# Tuning a nanobody against a Gimesia DUF4258 protein

The target is a DUF4258 domain-containing protein from Gimesia, possibly just one domain of it, and the binder is a nanobody. Every structure and binding effect described here is computed, not measured.

Target sequence: MPTTHTAEKRVRRAEEYRTRFQTKRDPEALNWILKNRLHSGMSRNSVEKEIGEEGEFQEASKWLKATGGTFRTSDDAYRWGPDESGRSVYLIFRDDVLVNFDPKDFDLD

Starting nanobody: QVQLVESGGGLVQAGDSLTLSCAASGRTFSLYIMGWFRQHPGKEREFVASINRSGRSTYYADSVKGRFTISRDDVKNMVYLQMNSLKPEDTAVYYCAATKNIFPLLAPEIVDYWGQGTQVTVSS

In silico complex, binder last:
Amino acid sequence: MPTTHTAEKRVRRAEEYRTRFQTKRDPEALNWILKNRLHSGMSRNSVEKEIGEEGEFQEASKWLKATGGTFRTSDDAYRWGPDESGRSVYLIFRDDVLVNFDPKDFDLD
Amino acid sequence: QVQLVESGGGLVQAGDSLTLSCAASGRTFSLYIMGWFRQHPGKEREFVASINRSGRSTYYADSVKGRFTISRDDVKNMVYLQMNSLKPEDTAVYYCAATKNIFPLLAPEIVDYWGQGTQVTVSS
């Protein structure tokens, strides 16, 4: 378990990265937040607080239908980005809860 | 820039198996979600399968689930589609697709690079 001092460092780092994404659309900052601050089971409101901005609703029911039950057509997709590199990230929510999230999707070389 | 070249298509009989390959060239193959789409005559491209950047998550269209398997080899920069128990309904041009956009399911609207396609024809 991290100490109180270590937890304070992580909070300051998260705030720093939110600011970098907000002001510079920094791909590294967004990826760090997604990899280190998010997990399946979070509410959409909590995800938006961690990223520091609301996502844009993306109509994706046709795409989700093809998954064979991994995602439902009633799930909602939200987009963040594009970042400075032109990349966007889509997160999927079921009943306003983040589902099937894999933090390894945000590793960069 | 990424270039995608499909191979392995051909004419087969119903019930046969076939493996499609997609050779990816260019920078940093491991940054891409990879997938396969197919296009039946006179129809829009439809999703077949995708594999996330880590290779841990795979997704399949209902029509191929249980019969097709997608895999990736990041050392060789290859993506494969193993197609078993082929049906005439699987007849289509198959396209390899790649995107840096992060989406658990691959959609044509977010694809950055397409291959040229390889024809698969399944005779009854």

Numbering runs sequentially along each chain, with no antibody scheme.

The starting design leans its CDR3 across the target's helical Trp63 and Thr67, loop residue Phe71, and strand residues Val89, Tyr90 and Ile92. In that CDR, Ile102 pairs its backbone with target Ser88 and Tyr90. CDR2 meets the charged stretch around target Asp105, while framework Glu44 forms a salt bridge with target Lys62.

Each mutant is built from, and compared with, the parent sequence: the best design up to that point.

## 1. Binder positions 53 and 107

Engineered into the starting design, Arg53→Phe/Ala107→Phe is predicted to preserve binding. In CDR2, Arg53 hydrogen-bonds to the backbone of target Asp105 and Asp107 but sits near the similarly charged Arg87. Phenylalanine gives up both the bonds and the repulsion, resting against target Asp105 and Leu108. In CDR3, Phe107 touches target Trp63 as alanine does, while the binder's Phe103 loses that contact. These changes may cancel, and the parent stays.

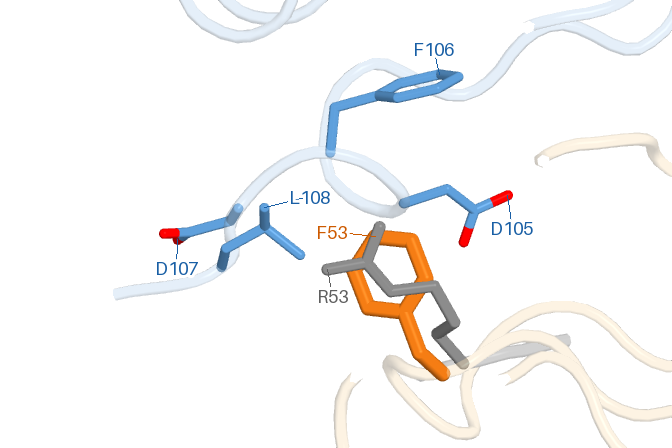
Arg53→Phe beside target Asp105, Phe106, Asp107 and Leu108, with the old side chain gray, the new one orange and target residues blue. Only one of the repeated predictions is pictured each time, with dashes for its possible hydrogen bonds; the text counts only contacts that most of the models share.

## 2. Binder positions 53 and 103

Arg53→Phe/Phe103→Ala brings a predicted gain in affinity. Phe53 now reaches target Phe106 as well as Asp105 and Leu108. In CDR3, Ala103 keeps the larger residue's contacts with target Trp63 and Tyr90 but lets go of Ile92, and the binder's Asn101 settles against Tyr90. A smaller side chain may help the loop seat, though neither substitution is tested alone. Both enter the parent sequence.

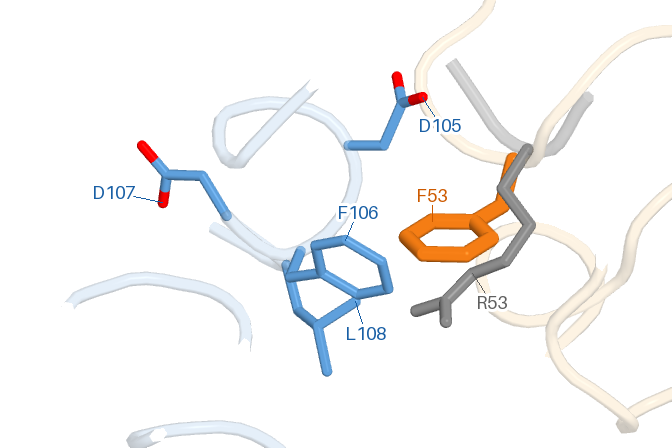
Arg53→Phe with target Asp105, Phe106, Asp107 and Leu108.

## 3. Binder positions 31 and 107

The expectation is that Leu31→Phe/Ala107→Tyr weakens binding. CDR1's Leu31 only grazes target Leu108, whereas Phe31 makes a backbone hydrogen bond to target Arg87. Tyr107 adds target Ile92 to its Trp63 contact. However, the binder's Phe53 leaves target Phe106 and its Tyr59 leaves target Thr70, so the new bulk may disturb the fit elsewhere. Neither substitution is kept.

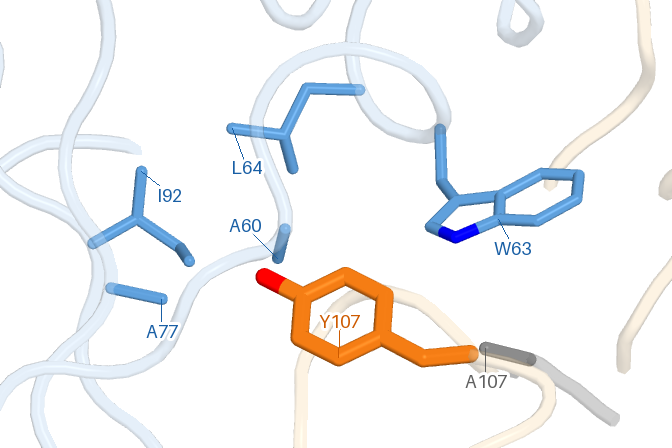
Ala107→Tyr among target Ala60, Trp63, Leu64, Ala77 and Ile92.

## 4. Binder position 110

Carrying Ile110→Pro, the binder is predicted to engage the target less readily. This CDR3 isoleucine touches target Trp63 and Tyr90, and proline keeps only Trp63. The binder's Leu105 also loses target Trp63, Thr67 and Phe71, with its neighbor Leu106 taking over the latter two. Proline's constrained backbone probably rearranges the loop, and the parent retains isoleucine.

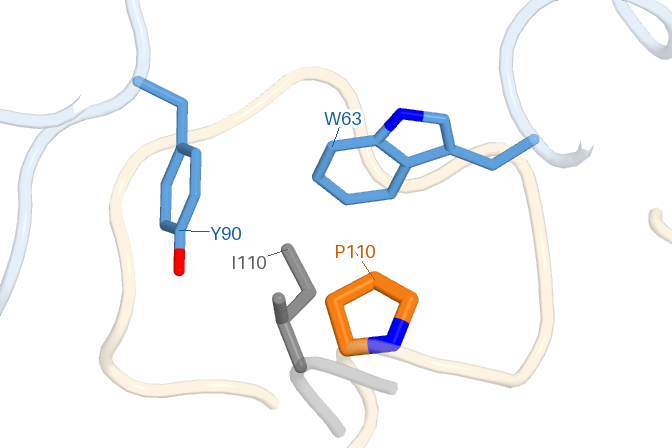
Ile110→Pro next to target Trp63 and Tyr90.

## 5. Binder position 31

Following Leu31→Lys, the binder is expected to hold the target more tightly. Where leucine just brushes target Leu108, lysine lies against it and hydrogen-bonds to its backbone. A polar side chain may suit this edge of the interface, near the target's acidic tail, better than a greasy one. Lys31 joins the parent sequence.

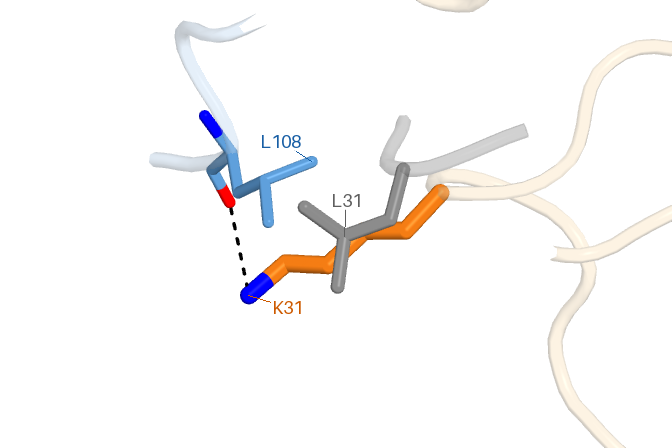
Leu31→Lys beside target Leu108.

## 6. Binder positions 102 and 110

According to the structural model, Ile102→Thr/Ile110→Leu decreases binding. Ile102 nestles against target Arg87, Val89 and Phe106. The smaller, more polar threonine loses Arg87 and the backbone pairing with target Tyr90. Leu110 keeps target Tyr90 and adds Trp63. The lost contacts point toward position 102, but the pair cannot settle that, and it is dropped.

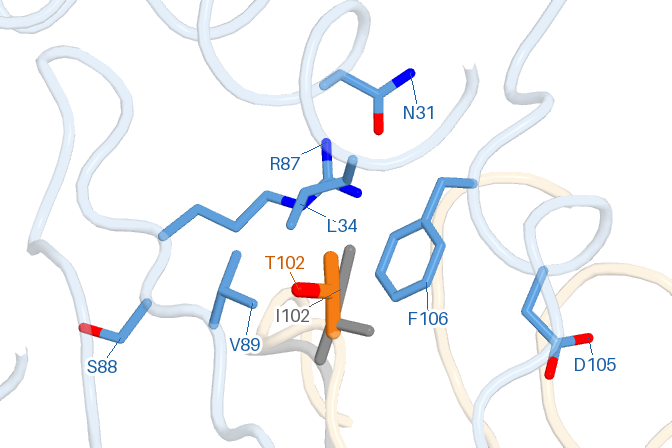
Ile102→Thr among target Asn31, Leu34, Arg87, Ser88, Val89, Asp105 and Phe106.

## 7. Binder position 57

Introduced into the parent, Ser57→Asp preserves predicted binding. This CDR2 serine makes only glancing contact with target Asp102 and Asp105. Aspartate brings a negative charge near both, with no evident cost, perhaps because water screens the repulsion. Serine stays.

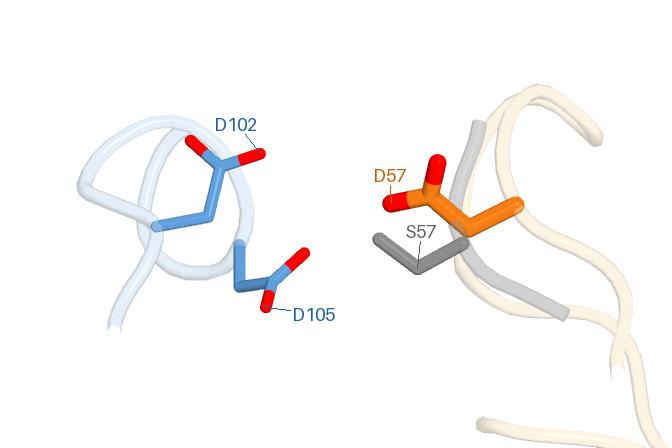
Ser57→Asp near target Asp102 and Asp105.

## 8. Binder positions 59 and 102

For Tyr59→Arg/Ile102→Asn, the prediction is a loss of affinity. Position 59, in CDR2, exchanges faint contact with target Thr70 and Phe71 for faint contact with Asn100 and Asp105. Asn102 keeps the backbone pairing and adds a hydrogen bond to the backbone of target Asp105, but no longer rests on Arg87 or Val89. That bond may be poor payment for the lost nonpolar contact. The parent is unchanged.

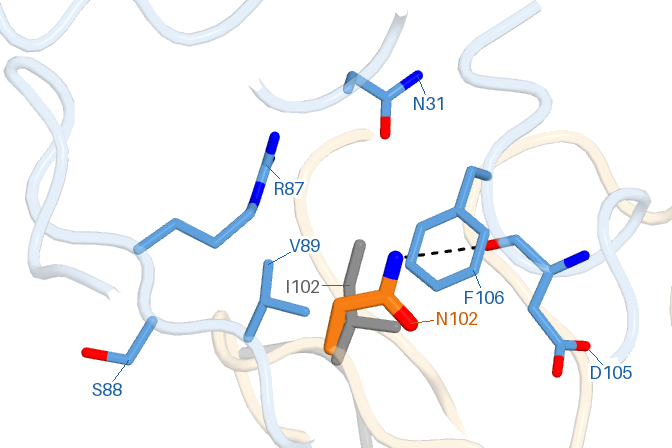
Ile102→Asn among target Asn31, Arg87, Ser88, Val89, Asp105 and Phe106.

## 9. Binder positions 102 and 106

The model suggests that Ile102→Thr/Leu106→Val weakens binding substantially. Thr102 keeps the backbone pairing and still touches target Val89 and Phe106, but hydrogen-bonds to Arg87 instead of lying against it. In CDR3, Val106 sits closer against target Trp63 than leucine does. These modest changes do not explain so large a drop. Both substitutions are discarded.

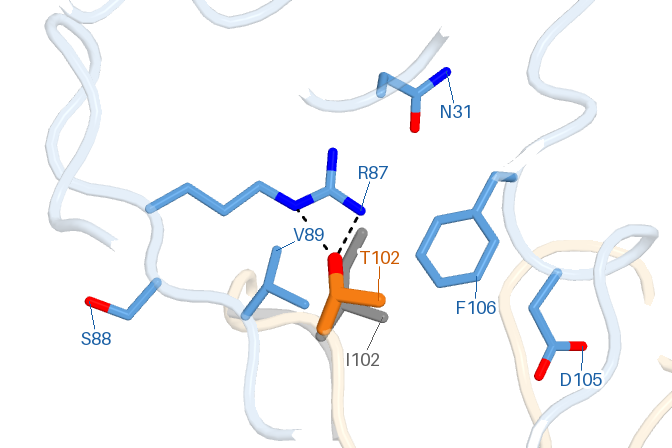
Ile102→Thr with target Asn31, Arg87, Ser88, Val89, Asp105 and Phe106.

## 10. Binder positions 103 and 106

With Ala103→Leu/Leu106→Tyr, the binder is expected to bind far less readily. Leu103 adds target Trp63 to alanine's Tyr90 contact, while Tyr106 gives up leucine's light touch on Trp63 and finds no stable partner. The contacts offer little explanation, though larger side chains could strain CDR3. The parent stands.

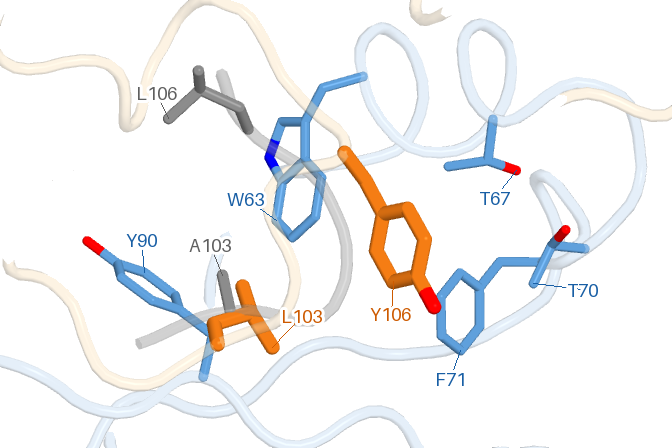
Ala103→Leu/Leu106→Tyr with target Trp63, Thr67, Thr70, Phe71 and Tyr90.

## 11. Binder positions 105 and 107

After Leu105→Phe/Ala107→Phe, the binder should, by prediction, grip the target more tightly. Leu105 touches target Trp63 and Thr67, and phenylalanine extends that to Leu64 and Phe71. Phe107 bridges target Trp63 and Tyr90, where alanine reaches only the tryptophan. The binder's Pro108 also meets Trp63. Broad rings plausibly cover this aromatic, nonpolar surface better, and the pair is carried forward.

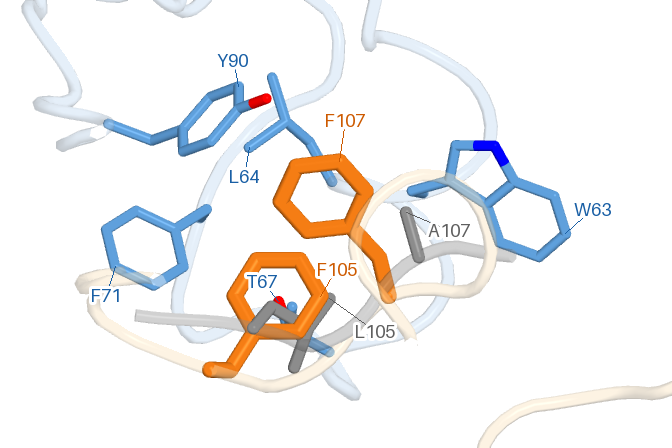
Leu105→Phe/Ala107→Phe against target Trp63, Leu64, Thr67, Phe71 and Tyr90.

## 12. Binder positions 57 and 59

In the model, Ser57→Asp/Tyr59→Leu leaves binding about the same. Asp57 replaces serine's hydrogen bond to target Asp105 with a like charge near Asp102 and Asp105. Leu59 keeps tyrosine's contact with target Thr70 and swaps Phe71 for Thr67. This part of CDR2 seems tolerant, but with no gain the parent stays.

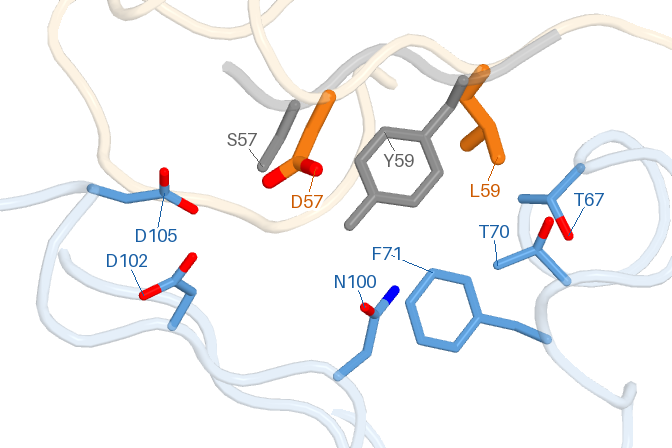
Ser57→Asp/Tyr59→Leu with target Thr67, Thr70, Phe71, Asn100, Asp102 and Asp105.

## 13. Binder positions 105 and 108

Built into the parent, Phe105→Tyr/Pro108→Trp loosens predicted binding. Tyr105 keeps target Leu64 and Phe71 but leaves Trp63 and Thr67, reaching Asn100 instead. Trp108 touches target Trp63 as proline does, while the binder's Phe107 slips off it. The added hydroxyl, the bulky tryptophan or both may displace CDR3. Neither is kept.

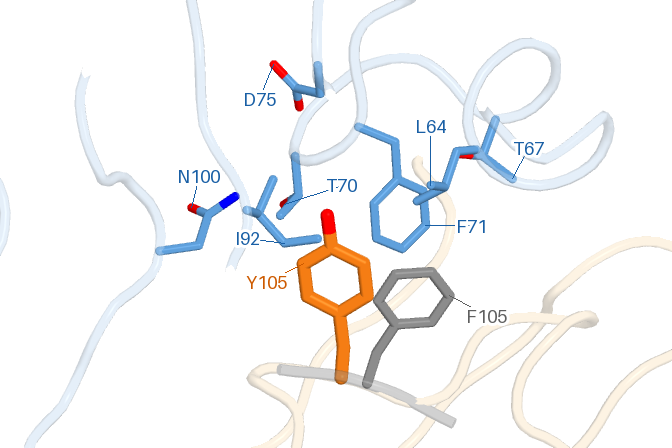
Phe105→Tyr among target Leu64, Thr67, Thr70, Phe71, Asp75, Ile92 and Asn100.

## 14. Binder positions 53 and 102

Phe53→Arg/Ile102→Ser gives a computed loss in affinity. The restored arginine trades contacts with target Asp105, Phe106 and Asp107 for Leu108, and again sits near the positive Arg87. Ser102 retains the backbone pairing but loses contact with that same target arginine. Either change could contribute, and both are dropped.

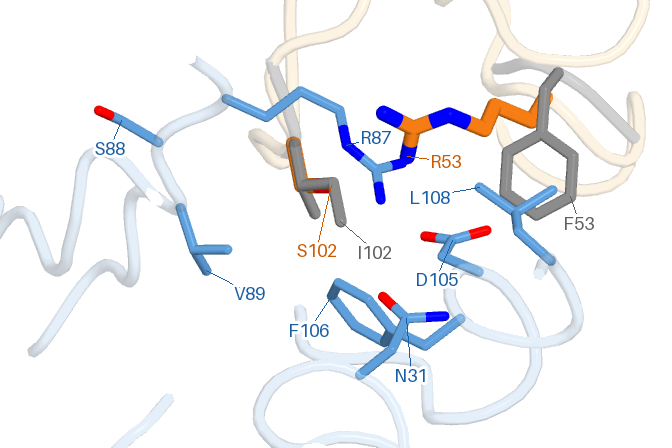
Phe53→Arg/Ile102→Ser with target Asn31, Arg87, Ser88, Val89, Asp105, Phe106 and Leu108.

## 15. Binder position 31

The expectation is that Lys31→Ser leaves binding essentially unchanged. In the current parent, lysine has no lasting target contact, and serine only skims target Asp107. The earlier benefit may therefore owe more to replacing leucine with something polar than to a particular hydrogen bond. Lysine remains.

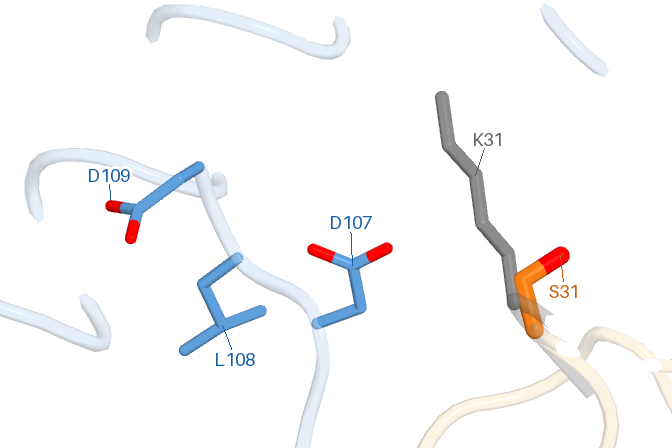
Lys31→Ser near target Asp107, Leu108 and Asp109.

## 16. Binder positions 56 and 107

Bearing Arg56→Gly/Phe107→Ala, the binder is predicted to bind much as before. CDR2's Arg56 only brushes target Lys104 and Asp105, and glycine makes no consistent contact. Ala107 keeps target Trp63 but loses Tyr90, while the binder's Phe105 shifts from target Thr67 and Phe71 toward Tyr90 and Ile92. That shift may compensate, so the ring at 107 looks dispensable in this combination. The parent is retained.

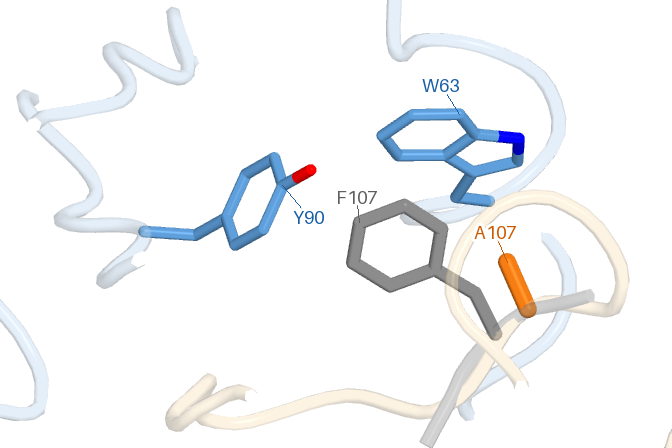
Phe107→Ala beside target Trp63 and Tyr90.

## 17. Binder position 110

Following Ile110→Val, the binder is expected to hold on about as tightly as the parent. Both side chains rest against target Tyr90. Valine is shorter but similarly branched and nonpolar, which apparently suffices where proline does not. Isoleucine stays.

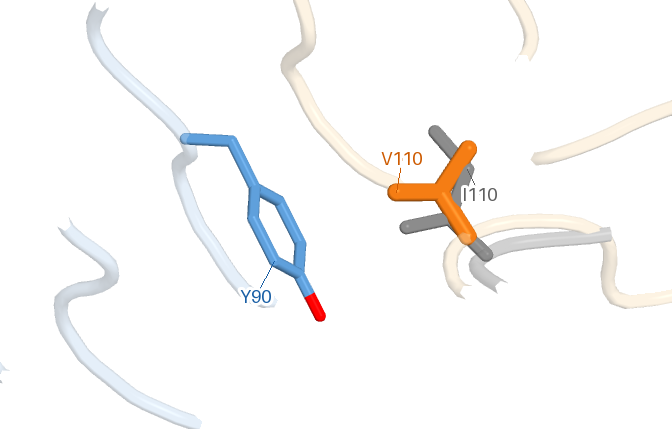
Ile110→Val against target Tyr90.

## 18. Binder position 102

According to the model, Ile102→Ser decreases binding. Serine keeps the backbone pairing with target Ser88 and Tyr90, still touches Val89 and Phe106, and swaps nonpolar contact with Arg87 for a hydrogen bond. Tested alone, this substitution suggests that isoleucine's hydrophobic bulk matters, consistent with the predicted losses in every mutant carrying a polar residue here. The parent keeps Ile102.

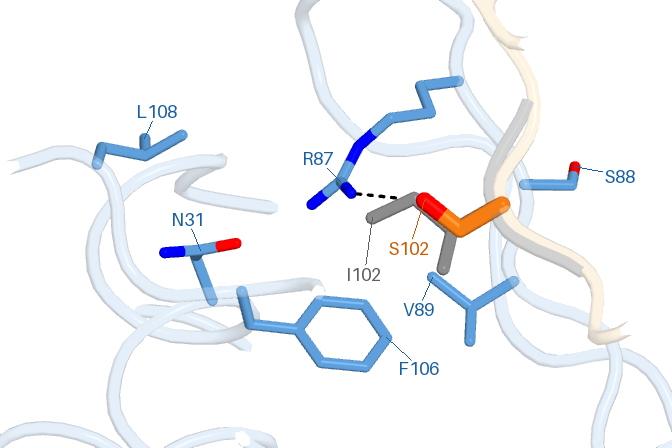
Ile102→Ser among target Asn31, Arg87, Ser88, Val89, Phe106 and Leu108.

## 19. Binder positions 101 and 105

Engineered into the parent, Asn101→Tyr/Phe105→Met is predicted to loosen binding sharply. Tyr101 keeps target Tyr90 and gains Arg87, but forfeits asparagine's hydrogen bond to the backbone of Ser88. Met105 holds target Thr67 and Phe71 while losing Trp63 and Leu64. Weakening both a polar anchor and the nonpolar cover may explain the drop, though their shares are unknown. Neither is adopted.

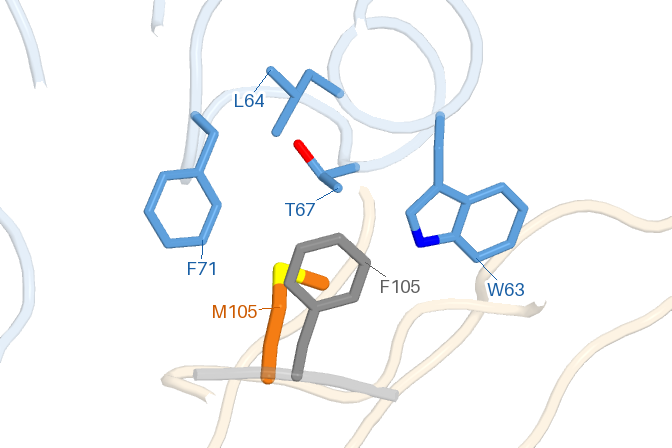
Phe105→Met with target Trp63, Leu64, Thr67 and Phe71.

## The final design

The best design is mutant 11, which differs from the start by Leu31→Lys/Arg53→Phe/Phe103→Ala/Leu105→Phe/Ala107→Phe. Its predicted binding is far better than the starting design's, and its interface is modelled with confidence.

Final nanobody: QVQLVESGGGLVQAGDSLTLSCAASGRTFSKYIMGWFRQHPGKEREFVASINFSGRSTYYADSVKGRFTISRDDVKNMVYLQMNSLKPEDTAVYYCAATKNIAPFLFPEIVDYWGQGTQVTVSS

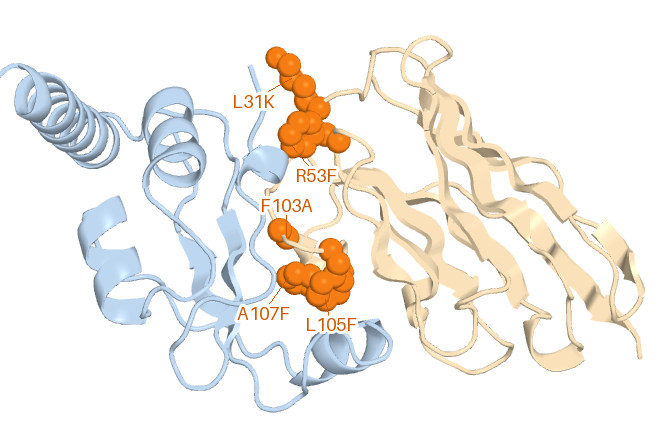
The final complex, with the target pale blue, the binder pale orange and side chains that differ from the start as orange spheres.

## What this target wants

The predictions favor a CDR3 that pairs with the target's backbone at Ser88 and Tyr90 and spreads nonpolar side chains over the surface around Trp63. The clearest preference is for isoleucine at binder position 102, against target Arg87, Val89 and Phe106. Isoleucine or valine suits position 110, on target Tyr90.

Evidence from paired substitutions also favors Asn101 for its hydrogen bond, a small residue at 103, and Phe105 across target Trp63, Leu64, Thr67 and Phe71. Phenylalanine fits at 107 but may be optional. Outside CDR3, the predictions lean toward phenylalanine at 53, against target Asp105 and Phe106, and a polar residue at 31. Binder positions 56, 57 and 59 appear to allow some variation.

The models argue against polar side chains at 102, even when they add a hydrogen bond, and against proline at 110. They also counsel caution with Leu106: it makes little target contact, yet both mutants that replace it, each alongside another substitution, show large predicted losses.